# Tuning a nanobody against a Rotaria ADP-ribosyltransferase

The target, NAD(P)(+)--arginine ADP-ribosyltransferase from Rotaria sp. Silwood1: MSSKVNPRLASAPIGQEPLQFLKAIKGYEKEPIVSLEQVCEPLHGILDELNENIQIAKMNCTRPSDGLTQDESAAIHIYTMEWDESESSLYAKLNRILRAPERRLLKPWFRYLKLFLTALYKLPSVDCQLWRGVKEDLSHLYPKGEFRIWWSFSSCTTALDVLQRPNFIGKSGTRTLFSIEGSKCGKNISRHSYYQHEDEILLLPGTYLQAQRN

The starting binder, a nanobody: QVQLVESGGGSVQAGGSLRLSCAASGSTLSNYLMAWFRQAPGKGREGVAVIGRLAFYDDAVKGRFTISQDNAKNTLYLQMNSLKPEDTAMYYCAAADKGVGVLAWEDPLVYKYWGQGTQVTVSS

Co-folded model of the target and the binder:
Amino acid sequence: MSSKVNPRLASAPIGQEPLQFLKAIKGYEKEPIVSLEQVCEPLHGILDELNENIQIAKMNCTRPSDGLTQDESAAIHIYTMEWDESESSLYAKLNRILRAPERRLLKPWFRYLKLFLTALYKLPSVDCQLWRGVKEDLSHLYPKGEFRIWWSFSSCTTALDVLQRPNFIGKSGTRTLFSIEGSKCGKNISRHSYYQHEDEILLLPGTYLQAQRN
Amino acid sequence: QVQLVESGGGSVQAGGSLRLSCAASGSTLSNYLMAWFRQAPGKGREGVAVIGRLAFYDDAVKGRFTISQDNAKNTLYLQMNSLKPEDTAMYYCAAADKGVGVLAWEDPLVYKYWGQGTQVTVSS
Repeated sequence: MSSKVNPRLASAPIGQEPLQFLKAIKGYEKEPIVSLEQVCEPLHGILDELNENIQIAKMNCTRPSDGLTQDESAAIHIYTMEWDESESSLYAKLNRILRAPERRLLKPWFRYLKLFLTALYKLPSVDCQLWRGVKEDLSHLYPKGEFRIWWSFSSCTTALDVLQRPNFIGKSGTRTLFSIEGSKCGKNISRHSYYQHEDEILLLPGTYLQAQRN
Repeated sequence: QVQLVESGGGSVQAGGSLRLSCAASGSTLSNYLMAWFRQAPGKGREGVAVIGRLAFYDDAVKGRFTISQDNAKNTLYLQMNSLKPEDTAMYYCAAADKGVGVLAWEDPLVYKYWGQGTQVTVSS
């Protein structure tokens, strides 16, 4: 079923973030910047429908903005695409591995990460208050005032009222809101997203945050 | 836009200590993810330590080096203890947007601003 709402904002897996500090990884930074096809070669055993989705992403990114190459823009684009099953999507599998303490599981992803992160670094940073929310009570995992680290890529919005819409987390019921404040804290990926009408701000792995209860 | 100037490098015998300083001007260090890199002859720049809310270290220096930041003096430090000949390198201070996160801290492309470097030489 096609979602009209960005699933990374509407049903974010925030409760799956580990509380422990994970080790940084080494080696991905040494990978060459090559085509999306080439960086995805190690991922064919991990991702279904990969060739088809690579071609869609490249076709949708023939004249990218922000000074990105086609392959760089397509690396962002394919991250935002939804596979037939949400758990089979590139973003879902990548983010699950990023939350895992076994850092060697990231090795097949090194080439893709190099291209993807290089593209993200070229995008303008957002200097604003960012919001992320979930329809769960995460208070037991995020005590008020304490800091935590989100180890996966995290989708956020600048507009609290967007999260309060009924098809997101709404204004009532069980929910947890996260406030991310600071200078140059996220990347606006909307011009490269499969969901062009989403004002998605992406936080990069290893961002620390403070829980705010509602 | 921040300017970074390193100091405190020099020659020392193995087992010795040095403290590197990185003075910042034009902006406050609290706005950035701050790191130390090093470059040995014939090698690329390698991440040594990064500090934001927490500090992270390359495995080769963990337990021997300590990164710290004094926001009142707008200065980043690297305390280097138990120095080894393989620590010989040009050491660089670097700054990146805080939003880059700590997973990518070892990638030199993450950092927008760099100092000129200070030489550290450790003799056996």

The site on the target combines loops around I25, K184 and P205, helices bearing Y28 and Y121, and a strand running from G206 to Y208. The binder meets it with CDR2 and CDR3. Numbering is sequential along each chain, rather than by an antibody scheme.

All structures and binding changes here are computed, not measured. Each trial mutates the baseline, the best binder so far, and is compared with it.

## The strand from G206 to Y208

Problem: Binder G101, in CDR3, grazes target P205, G206 and T207. Characterise the binding outcome of G101K.

Solution: Predicted binding is severely impaired, and no reliable complex emerges. There is probably no room for lysine so near the target's backbone.

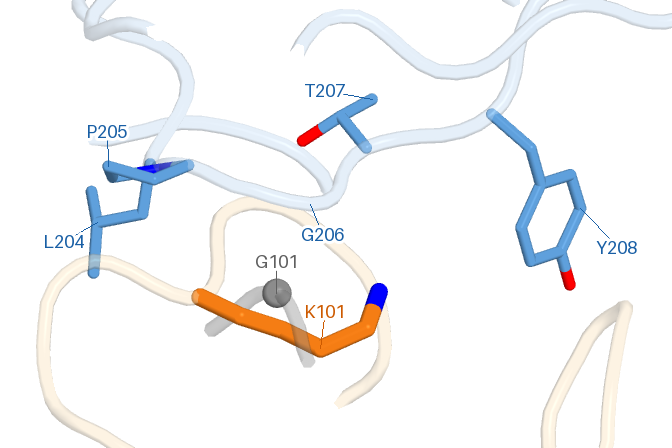
G101K is laid onto the baseline's pose near target L204 to Y208, with the old side chain gray, the new one orange and target residues blue. Here and below, any dashes link polar atoms that lie close in one sampled model; the text goes by what most predictions agree on, which may be fewer bonds.

Problem: Binder G52, in CDR2, has no consistent target contact. Is G52P expected to be affinity-enhancing or affinity-reducing?

Solution: Expected to be neither, so the baseline stays. Proline rests against target Y208, but this extra contact evidently adds little.

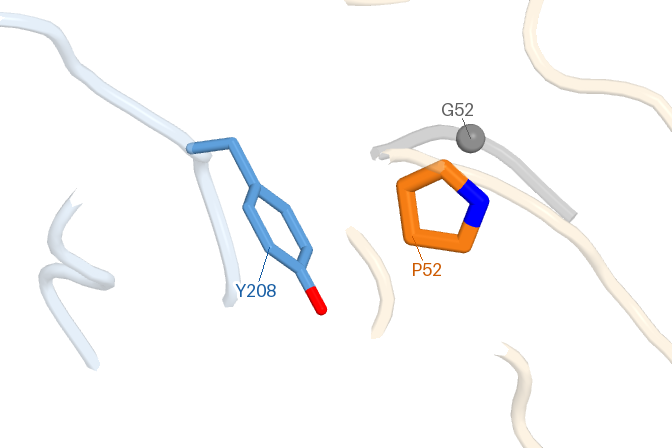
G52P is shown beside target Y208.

Problem: Binder R53, in CDR2, lies against target F147 and Y208. Could you help me understand how R53G affects recognition?

Solution: Predicted recognition improves, and R53G enters the baseline. Glycine only brushes those rings, but binder L54 now reaches target F147, and binder F56 reaches target I149. Removing a bulky, charged side chain may let its hydrophobic neighbours settle in.

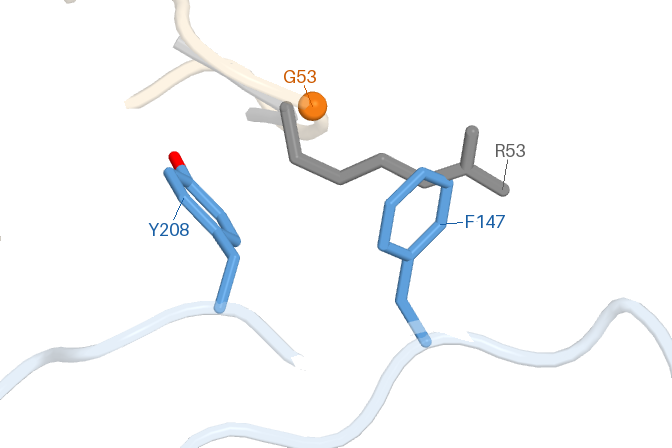
R53G is shown with target F147 and Y208.

## The loops at S125 and K184, and back to the strand

Problem: Binder D97, in CDR3, hydrogen-bonds to target S125 and leans on S125 and K184. Indicate whether D97G raises, lowers or preserves binding.

Solution: It lowers predicted binding sharply, leaving no dependable pose. Glycine cannot replace the carboxylate's hydrogen bond and may also loosen the loop.

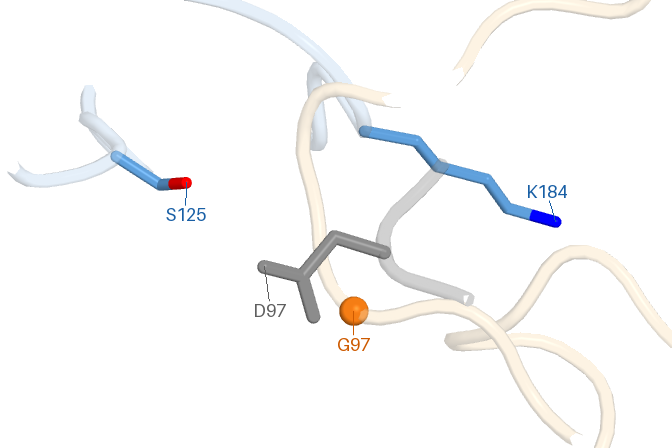
D97G is shown with target S125 and K184.

Problem: Binder G99, in CDR3, shares a backbone hydrogen bond with target K184. Is G99L harmful or helpful?

Solution: Very harmful, the prediction suggests, with no convincing complex. Leucine has the same backbone groups, so its bulk or its narrower range of backbone angles is the likely problem.

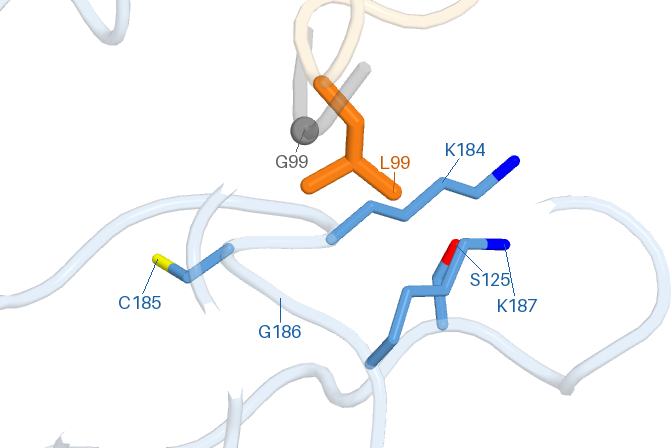
G99L is shown near target S125, K184 and C185.

Problem: Binder G52 grazes target Y208, and binder G101 skims target L204 to T207. Binder L54 contacts target F21, F147 and Y208, with a backbone hydrogen bond to the last. Characterise the outcome of G52H+L54G+G101P.

Solution: Modelled binding is greatly impaired, and the pose becomes uncertain. Lost leucine packing, a crowding histidine or a stiffened CDR3 could each contribute.

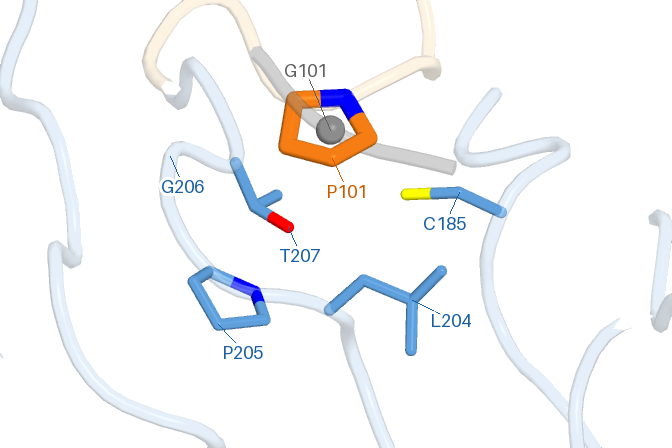
G101P is shown near target C185 and L204 to T207.

## The patches around I25 and Y121

Problem: Binder L103, in CDR3, nestles against target I25, L98 and P205, forming backbone hydrogen bonds with I25 and P205. Is L103F expected to enhance or reduce affinity?

Solution: Expected to reduce it, so leucine stays. The ring adds contact with target Y28, but the backbone bond to I25 disappears. Phenylalanine may be too bulky to sit comfortably here.

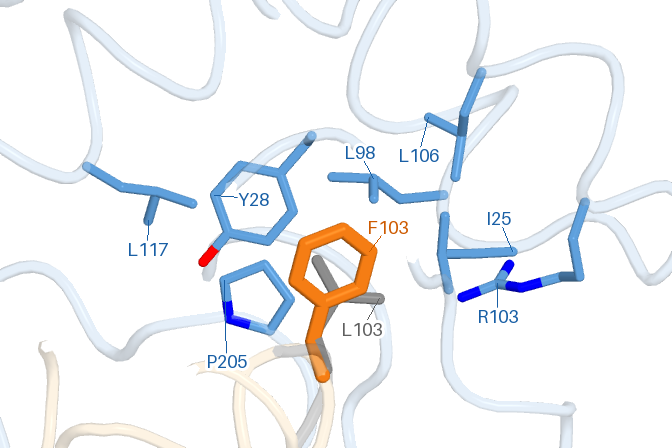
L103F is shown among target I25, Y28, L98 and P205.

Problem: Binder V110, in CDR3, rests on target Y121. I wonder what V110P does to recognition.

Solution: Recognition is predicted to improve, and V110P joins the baseline. Proline keeps the contact, and binder L109 now meets Y121 too. Proline stacks well on aromatic rings and may hold the loop in a suitable shape.

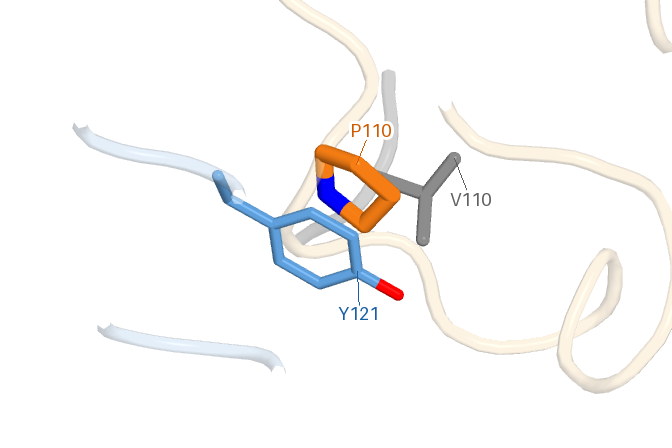
V110P is shown against target Y121.

Problem: Binder L33, in CDR1, brushes target Y208, and binder D58, in CDR2, forms a salt bridge with target K26. Binder L103 sits against target I25, L98 and P205. Indicate whether L33F+D58S+L103F raises, lowers or preserves binding.

Solution: It lowers computed binding, and the baseline stands. Neither F33 nor S58 keeps a steady contact. F103 reaches target L117 and W151 but loses the backbone bond to P205. Since L103F scored worse alone, the lost salt bridge cannot be singled out.

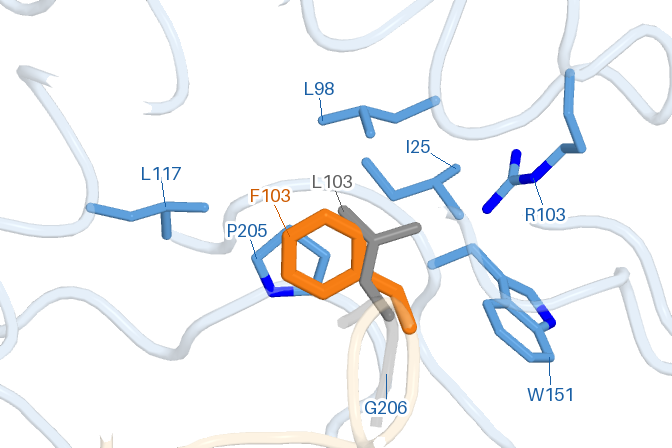
L103F is shown among target I25, L98, L117, W151 and P205.

Problem: Binder G52 grazes target Y208, binder L54 touches target F21, F147 and Y208, and binder L103 contacts target I25, L98 and P205. Is G52V+L54M+L103T harmful or helpful?

Solution: Helpful, according to the prediction, and all three enter the baseline. V52 packs against target Y208, while M54 keeps F21 and Y208 but gives up F147 and the hydrogen bond. T103 retains both backbone bonds and adds hydrogen bonds to the backbone of target P205 and G206. A small hydroxyl side chain plausibly suits this exposed backbone, though the credit cannot be divided among the three.

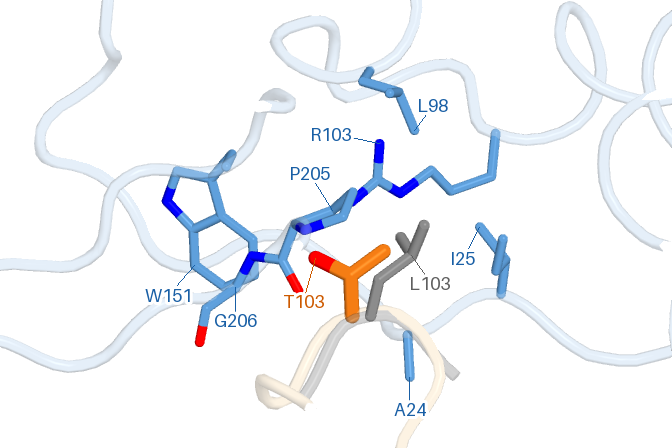
L103T is shown with target I25, L98, P205 and G206.

## The helices at Y28 and Y121, and the neighbouring backbone

Problem: In CDR3, binder A104 touches target Y28, and binder D107 hydrogen-bonds to Y28 while contacting target E29. Binder L109 lies on target T118 and Y121. Characterise the outcome of A104K+D107Y+L109R.

Solution: Predicted binding is badly impaired, with no trustworthy pose. Three larger side chains may crowd the helices, and the aspartate's hydrogen bond is sacrificed, but no single cause is isolated.

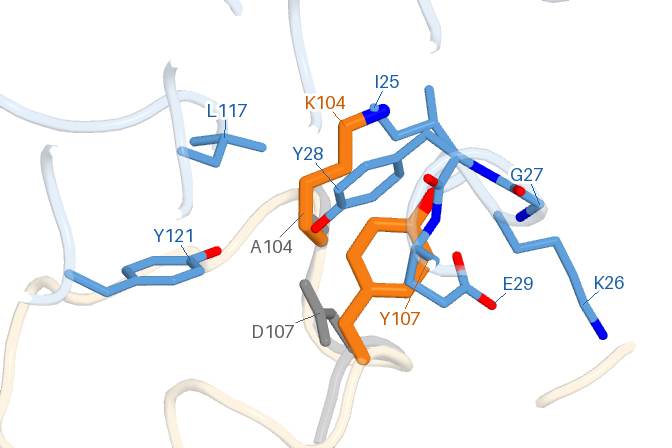
A104K and D107Y are laid onto the baseline's pose near target Y28, E29 and Y121.

Problem: Binder L109 contacts target T118 and Y121. Is L109A expected to enhance or reduce affinity?

Solution: Expected to do neither, so the baseline keeps leucine. Alanine still touches Y121, suggesting that the lost T118 contact matters little.

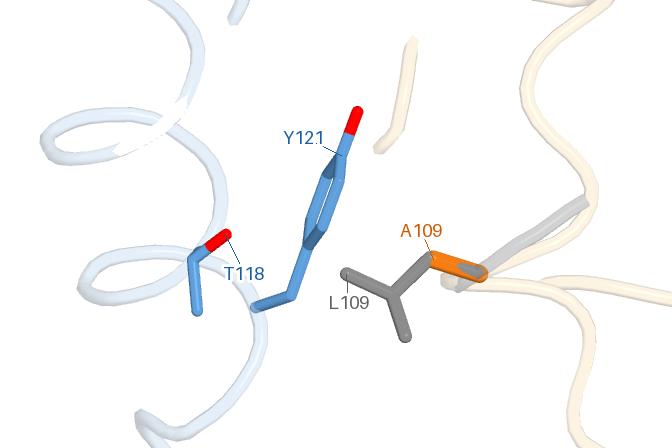
L109A is shown with target T118 and Y121.

Problem: Binder T103 packs against target I25 and P205 and hydrogen-bonds to the backbone of I25, P205 and G206. Could you explain how T103F affects recognition?

Solution: Modelled recognition suffers, and threonine stays. Phenylalanine keeps both backbone-to-backbone bonds and reaches target L98, R103 and L106, but lacks threonine's hydroxyl. Again, the ring's extra contacts do not seem to compensate for a poorer fit.

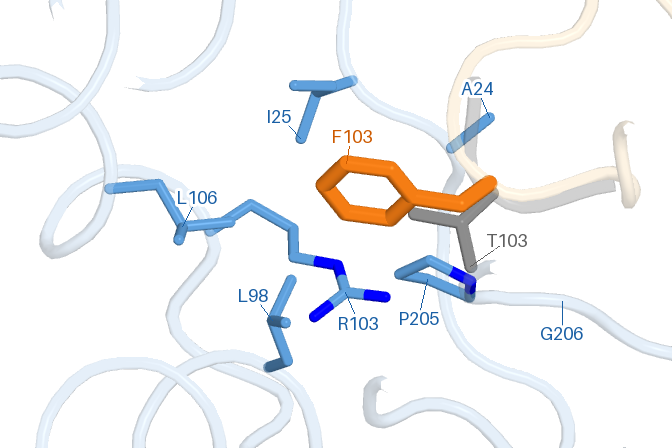
T103F is shown among target I25, L98, R103, L106 and P205.

Problem: Binder V102, in CDR3, contacts target W151 and G206 and shares a backbone hydrogen bond with G206. Indicate whether V102P raises, lowers or preserves binding.

Solution: It lowers predicted binding steeply and is dropped. The packing survives, but both V102's and T103's hydrogen bonds to target G206 vanish. Proline has no backbone NH to donate, which probably disrupts this pairing.

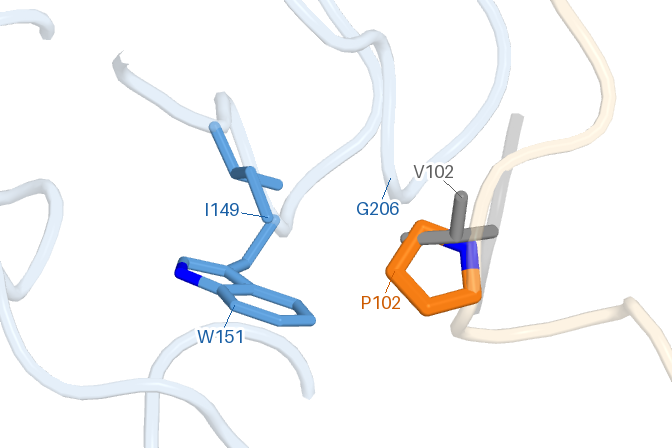
V102P is shown with target I149, W151 and G206.

Problem: Binder V52 touches target Y208, binder A104 touches target Y28, and binder L109 touches target T118 and Y121. Is V52F+A104S+L109K harmful or helpful?

Solution: Harmful, the prediction indicates, so none is kept. All three positions retain their partners, and S104 adds a hydrogen bond to target Y121. Binder F56 shifts from target I149 to F21, but the contacts do not clearly explain the decline.

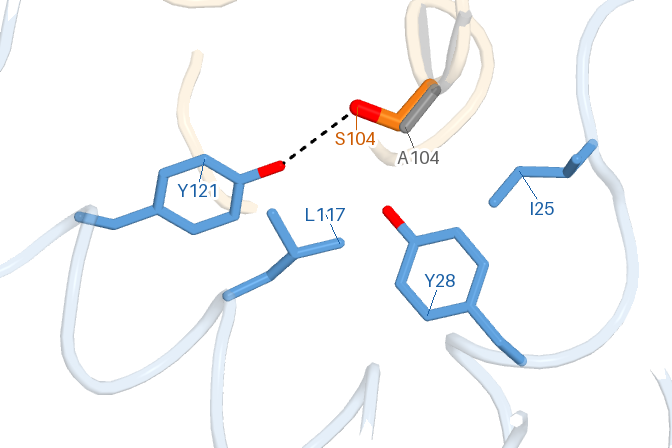
A104S is shown near target I25, Y28, L117 and Y121.

Problem: Binder G101 lightly touches target P205, G206 and T207. Characterise the binding outcome of G101R.

Solution: Computed binding is severely impaired, and no credible complex forms. As with lysine, a long, charged side chain probably cannot fit here.

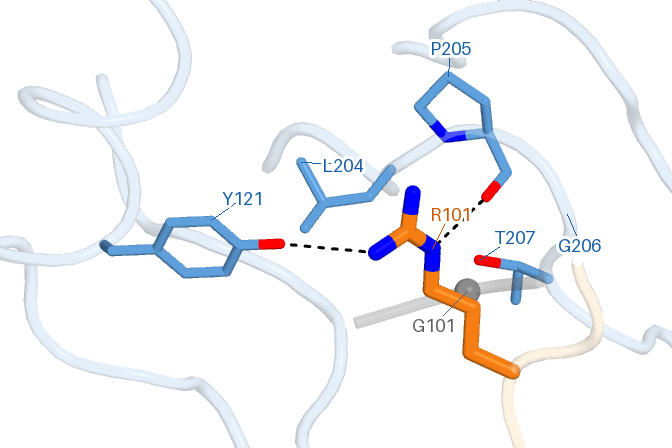
G101R is laid onto the baseline's pose near target Y121 and L204 to T207.

## What the target wants

The best design carries G52V+R53G+L54M+L103T+V110P. It is predicted to bind far better than the start, with a confidently modelled interface.

Its sequence: QVQLVESGGGSVQAGGSLRLSCAASGSTLSNYLMAWFRQAPGKGREGVAVIVGMAFYDDAVKGRFTISQDNAKNTLYLQMNSLKPEDTAMYYCAAADKGVGVTAWEDPLPYKYWGQGTQVTVSS

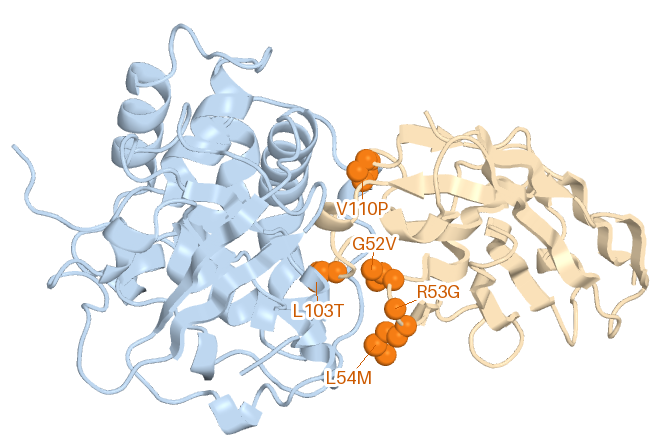
The final complex shows the target in pale blue, the binder in pale orange and the side chains changed from the start as orange spheres.

The predictions favor a CDR3 that hugs the target's backbone. Keep binder D97 for target S125, glycines at binder 99 and 101, and V102 with its backbone free to bond to target G206. At binder 103, leucine and threonine both outperform phenylalanine, with threonine arriving as part of a favorable trio.

On the target's aromatic patches, the predictions favor moderate, nonpolar side chains: binder V52 and M54 at Y208, with glycine between them, and binder P110 at Y121. Binder 109 tolerates alanine. Binder D58, A104 and D107 retain contacts with target K26 or Y28, though none was tested alone.

Avoid bulk at binder 99 and 101, proline at 102, phenylalanine at 103 and loss of the side chain at 97. On this target, extra contacts alone do not ensure better predicted binding.